A histidine stands beside a tyrosine on a helix of our target, a DUF7344 domain-containing protein from Halobacteria. Around this pair lie small hydrophobic patches, a lysine and several acidic side chains. The binder is an antibody Fv. Every structure and binding outcome here is a computational prediction, and none comes from an assay.

Target sequence: MMENVTHEDEDNQLSNDVLFDVLSHERRRFALYCLKRYQTPISLVDLADEVARLEYDAETPLQVSGEDVKEIYLHLYHSHIPRMEEANLLKYSQENDTVYLKSDISDLKPGKFI

Starting antibody: VH: EVQLVQSGAEVKKPGASVKVSCKASGYTSTIPFIYWVRQAPGQGLEWIGEIYPQRGFTNFNEKFKSRATLTVDTSTSTAYLELSSLRSEDTAVYYCARGFSLIYWGQGTLVTVSS VL: DIQMTQSPSSLSASVGDRVTITCKASQNVGSALAWFQQKPGKAPKGLIYSGSRLQSGVPSRFSGSGSGTDFTLTISSLQPEDFATYYCQQGYGNPWTFGQGTKVEIK

Numbering runs sequentially along each chain. Antibody residues are labelled heavy or light, and the rest belong to the target. At the start, heavy CDR-H1 and CDR-H2 cover the region of V45, D49 and K70, CDR-H3 lies against Y73 and Y77, and the light chain meets H78 and reaches E86. Each mutant is built on the incumbent, the best design so far, and compared with it. Substitutions come in pairs, so their individual effects can only be inferred.

The first mutant combines heavy F33Y and heavy S101D, and predicted affinity is lower. Heavy Y33 trades packing on K70 for V45 and Y73. Heavy D101 still rests on Y77 but loses the serine's hydrogen bond to it. A carboxylate beside an aromatic ring, with no evident positive partner, may be costly to bury.

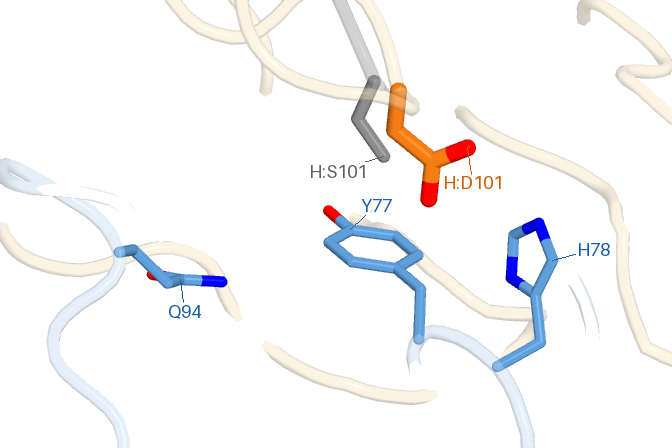
Heavy S101D near Y77, H78 and Q94, with the old side chain gray, the new one orange and target residues blue. Only one of the repeated predictions is pictured each time, with dashes for its possible hydrogen bonds; the description keeps to bonds found in a majority of the models.

With light Y49R and light Y92F, the modelled interaction gets much weaker. No reliable pose emerges, so there are no new contacts to inspect. Light Y49, a framework residue, packs against Y77 and Q94 in the incumbent, and light Y92 against L74. A flexible, charged arginine may be a poor replacement for the first of those rings.

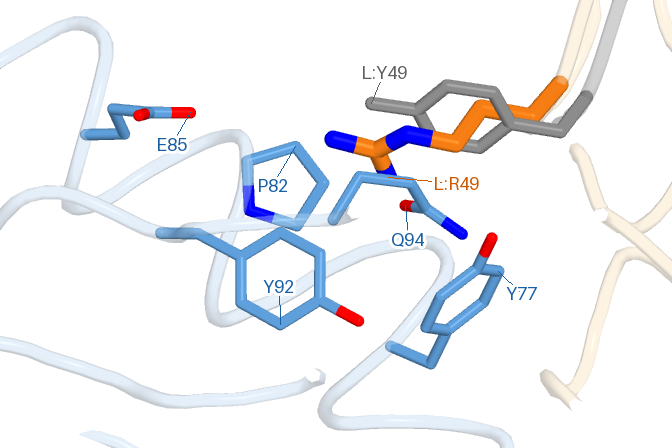
Light Y49R with Y77, P82 and Q94.

Heavy F57W with light S50R lowers predicted affinity. In CDR-H2, the tryptophan keeps G66 and exchanges E67 for V69. In CDR-L2, the arginine gives up the serine's hydrogen bond to H78, bonding to the Y77 backbone and lying against Y77, P82 and target Y92. Meanwhile light R53 loses both P82 and its salt bridge to E86, which suggests the newcomer crowds out a useful neighbor.

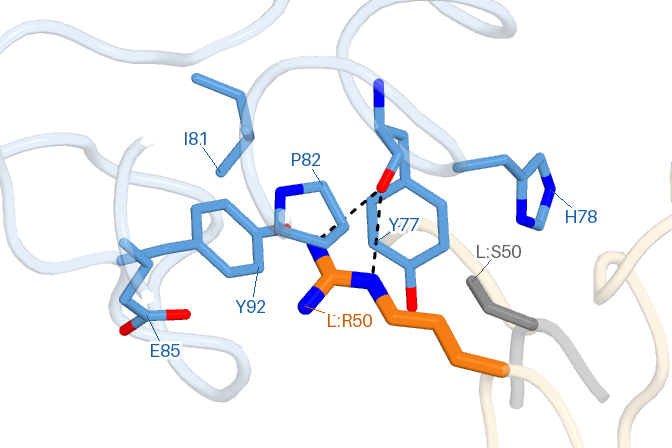
Light S50R among Y77, H78, P82 and target Y92.

Next come heavy F57Y and heavy I103S, and predicted affinity is higher. Heavy Y57 stays on G66, where the absence of a side chain lets a ring approach closely, but leaves E67. In CDR-H3, heavy S103 only grazes Y77 and Q94, whereas the isoleucine packed on Q94. The contacts do not explain the gain. Both substitutions enter the incumbent.

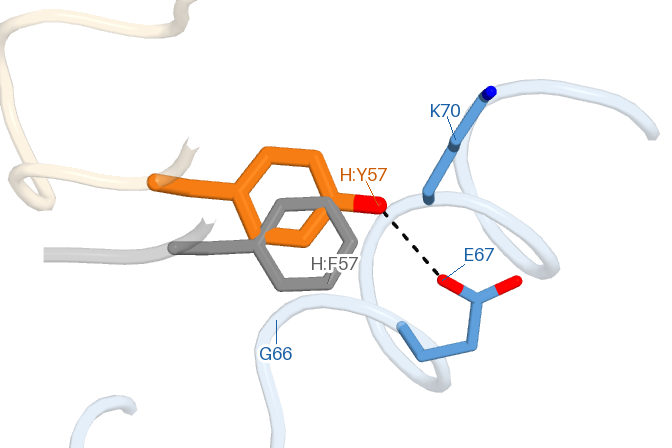
Heavy F57Y beside G66, E67 and K70.

Pairing light A32G with light R53K makes the modelled interaction much weaker. Removing the alanine's methyl group in CDR-L1 leaves little contact with H78. Light K53 keeps the positive charge and the packing on P82, but forms no salt bridge with E86. Arginine's longer reach and broad charged tip may matter here.

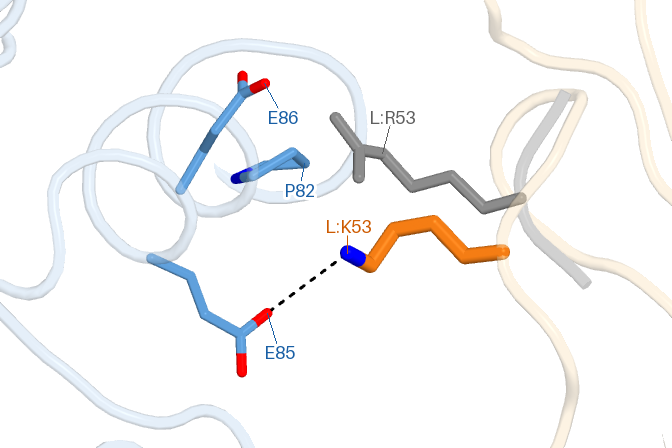
Light R53K facing P82, E85 and E86.

For heavy Y52H plus heavy Y104H, predicted affinity is lower. Heavy H52 preserves the tyrosine's packing on V45 and hydrogen bond to D49, and heavy H104 adds a hydrogen bond to its existing contact with E95. The substituted positions offer no clear explanation, though elsewhere heavy R55 and light S31 lose their bonds to the backbones of V64 and H78, respectively.

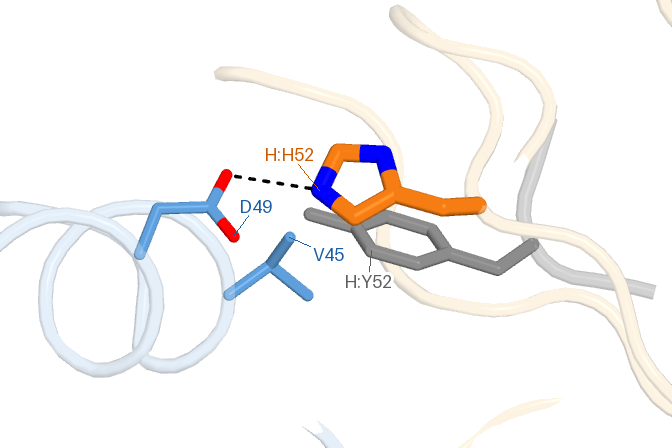
Heavy Y52H next to V45 and D49.

Heavy Y57M and light G91S together bring a large drop in predicted affinity. The methionine still covers G66, and the serine in CDR-L3 hydrogen-bonds to H78, which the glycine only skimmed. Heavy F100, however, loses K70. A flexible chain may cover G66 less effectively than a flat ring, and a new hydrogen bond is no guarantee of improvement.

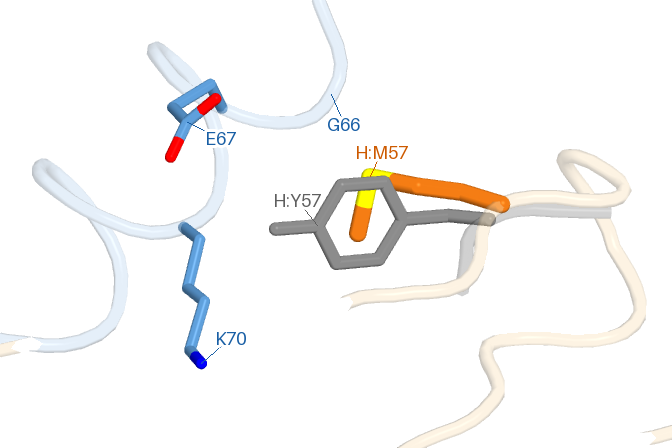
Heavy Y57M with G66, E67 and K70.

When heavy F100P joins light S31T, the modelled interaction gets stronger. The phenylalanine spread across K70, Y73, L74, Y77 and H78, while the compact proline sits against Y73, Y77 and D97. Proline packs well on aromatic rings and may also stiffen CDR-H3. Light T31 loses the serine's bond to the H78 backbone, but heavy T30 gains packing on V45 and a hydrogen bond to D46. This pair is carried forward.

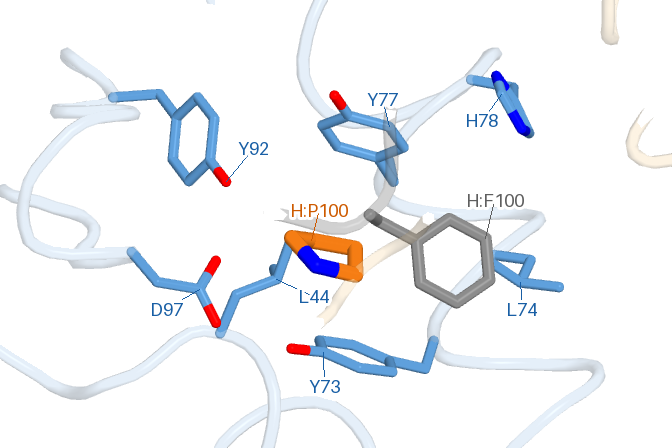
Heavy F100P among Y73, L74, Y77, H78 and D97.

The mutant with light T31S and light R53P has lower predicted affinity. Light T31 was only brushing H78, but light R53 packed on P82 and formed salt bridges with E85 and E86. Neither replacement holds a steady contact. As with lysine at this position, losing the link to the acidic patch is a plausible cost.

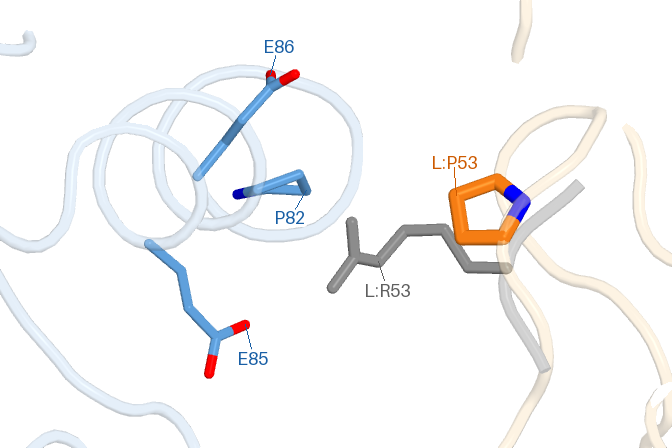
Light R53P opposite P82, E85 and E86.

Heavy Y52R with light G91Y raises predicted affinity. Heavy R52 lets go of V69, keeps V45 and turns the hydrogen bond to D49 into a salt bridge, joining heavy R55 at that aspartate. Light Y91 both packs on H78 and hydrogen-bonds to it, reaching across space that glycine left open. Either change could help, and both join the incumbent.

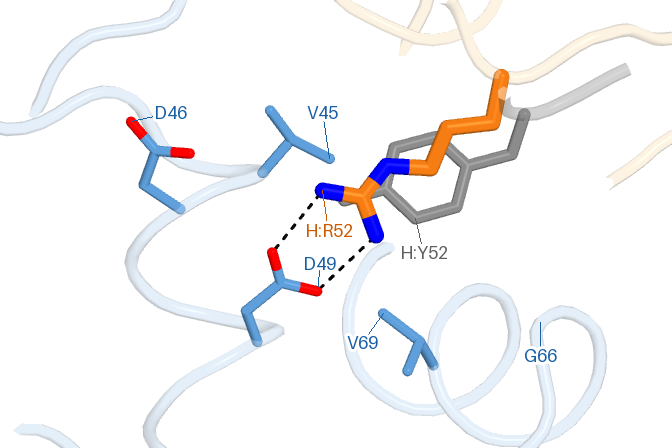
Heavy Y52R with V45, D46, D49 and V69.

After heavy Y57Q and heavy P100S, the modelled interaction is far weaker. The glutamine hardly meets G66, whereas the tyrosine in this incumbent covers both G66 and E67. The serine keeps Y73 and Y77 and adds a hydrogen bond to Y73, but loses D97. Replacing two rings with flexible polar side chains probably sacrifices both packing and rigidity.

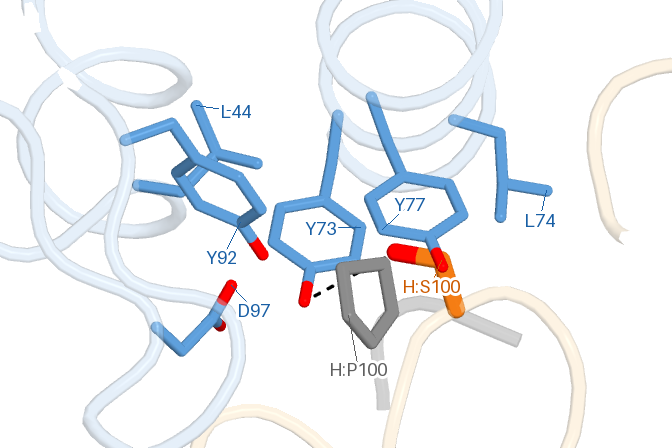
Heavy P100S near Y73, Y77 and D97.

Heavy S101R and light A32L send predicted affinity sharply lower, with no dependable pose. The original side chains are small and only lightly touch the target, the serine at L74 and Y77 and the alanine at H78. Such light contact need not mean spare room, and larger residues may simply not fit.

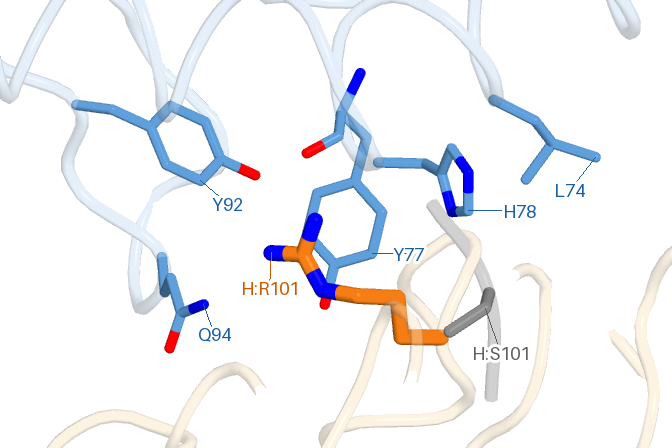
Heavy S101R laid onto the incumbent's pose, near L74, Y77 and H78.

With heavy S101G and light T31S, the modelled interaction weakens. The glycine skims L74 and Y77 much as the serine did, though it may loosen the loop. Light T31 hydrogen-bonds to H78 in the current incumbent, and light S31 does not. Light Y49 also loses its bond to Q94, and light W96 its packing on K70.

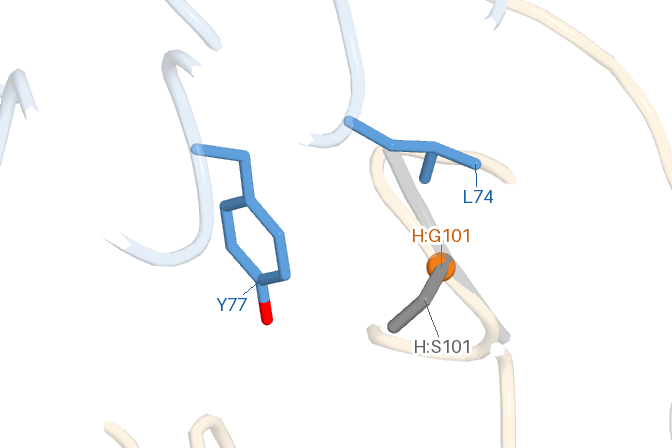
Heavy S101G beside L74 and Y77.

Heavy G99I, paired with light T31S, also gives lower predicted affinity. The isoleucine packs on Y77 and D97, where the glycine merely grazed Y73. But the bond from light position 31 to H78 disappears again, heavy R52 leaves V45, and heavy R98 loses its bond to the Q94 backbone. The added bulk may shift neighboring contacts.

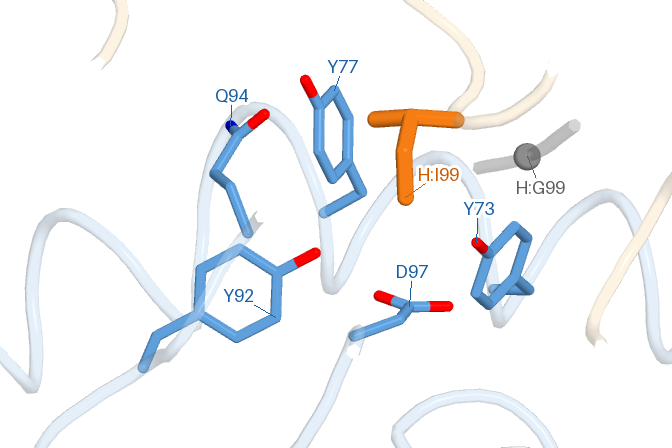
Heavy G99I among Y73, Y77, Q94 and D97.

Combining heavy P100F with light T31F makes the modelled interaction much weaker and leaves the pose uncertain. The proline's fit against Y73, Y77 and D97 is replaced, as is the threonine hydroxyl that bonds to H78. Phenylalanine at heavy position 100 was compatible with earlier designs, so the trouble may be light F31, or crowding now that light Y91 is present.

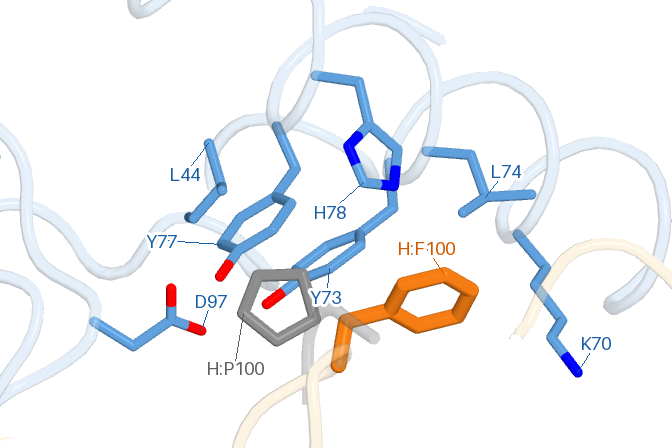
Heavy P100F surrounded by K70, Y73, L74, Y77 and H78.

For heavy F33N with light Y49H, predicted affinity is far lower, and no convincing pose is found. In the incumbent, heavy F33 spans V45, K70 and Y73, while light Y49 packs on Y77 and hydrogen-bonds to Q94. The smaller, more polar replacements probably cannot cover the same surfaces.

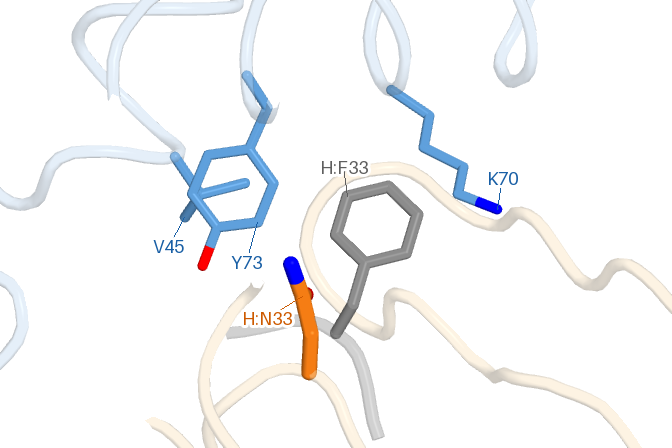
Heavy F33N laid onto the incumbent's pose, with V45, K70 and Y73.

The best design overall carries heavy Y52R, F57Y, F100P and I103S, together with light S31T and G91Y. Its predicted affinity is far higher than the starting antibody's, and its interface is modelled with confidence.

Final antibody: VH: EVQLVQSGAEVKKPGASVKVSCKASGYTSTIPFIYWVRQAPGQGLEWIGEIRPQRGYTNFNEKFKSRATLTVDTSTSTAYLELSSLRSEDTAVYYCARGPSLSYWGQGTLVTVSS VL: DIQMTQSPSSLSASVGDRVTITCKASQNVGTALAWFQQKPGKAPKGLIYSGSRLQSGVPSRFSGSGSGTDFTLTISSLQPEDFATYYCQQYYGNPWTFGQGTKVEIK

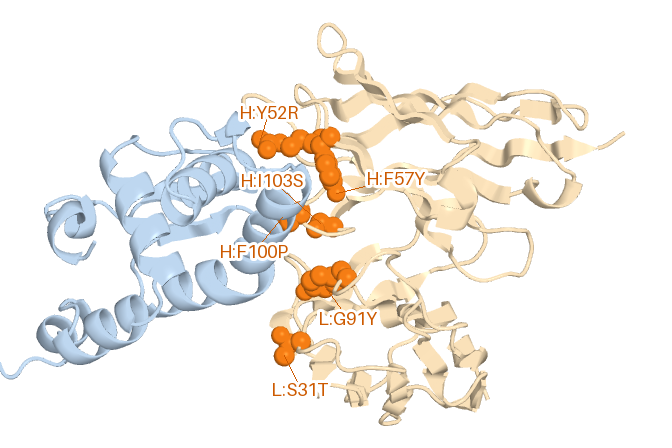
The final complex, with the target pale blue, the antibody pale orange and side chains that differ from the start as orange spheres.

For this target, the predictions favor a closely fitted center with complementary charges around it. H78 takes hydrogen bonds from light T31, S50 and Y91, the last adding an aromatic surface. Y73 and Y77 suit a compact proline at heavy position 100, flanked by heavy F33 and light Y49. G66 is best covered by a ring such as heavy Y57. Around the center, the models favor heavy R52 and R55 at D49, light R53 at E86 and heavy E50 at K70. Heavy T30 bonds to D46, while heavy R98 and Y104 hold the loop at Q94 and E95.

The same predictions argue against added bulk or charge at heavy positions 99 and 101 and light positions 32 and 50, against giving up the aromatic residues at heavy 33 and 57 or light 49, and against replacing light R53, even with lysine. These leads all come from paired substitutions, but across them, an extra contact often fails to raise predicted affinity when established ones are lost.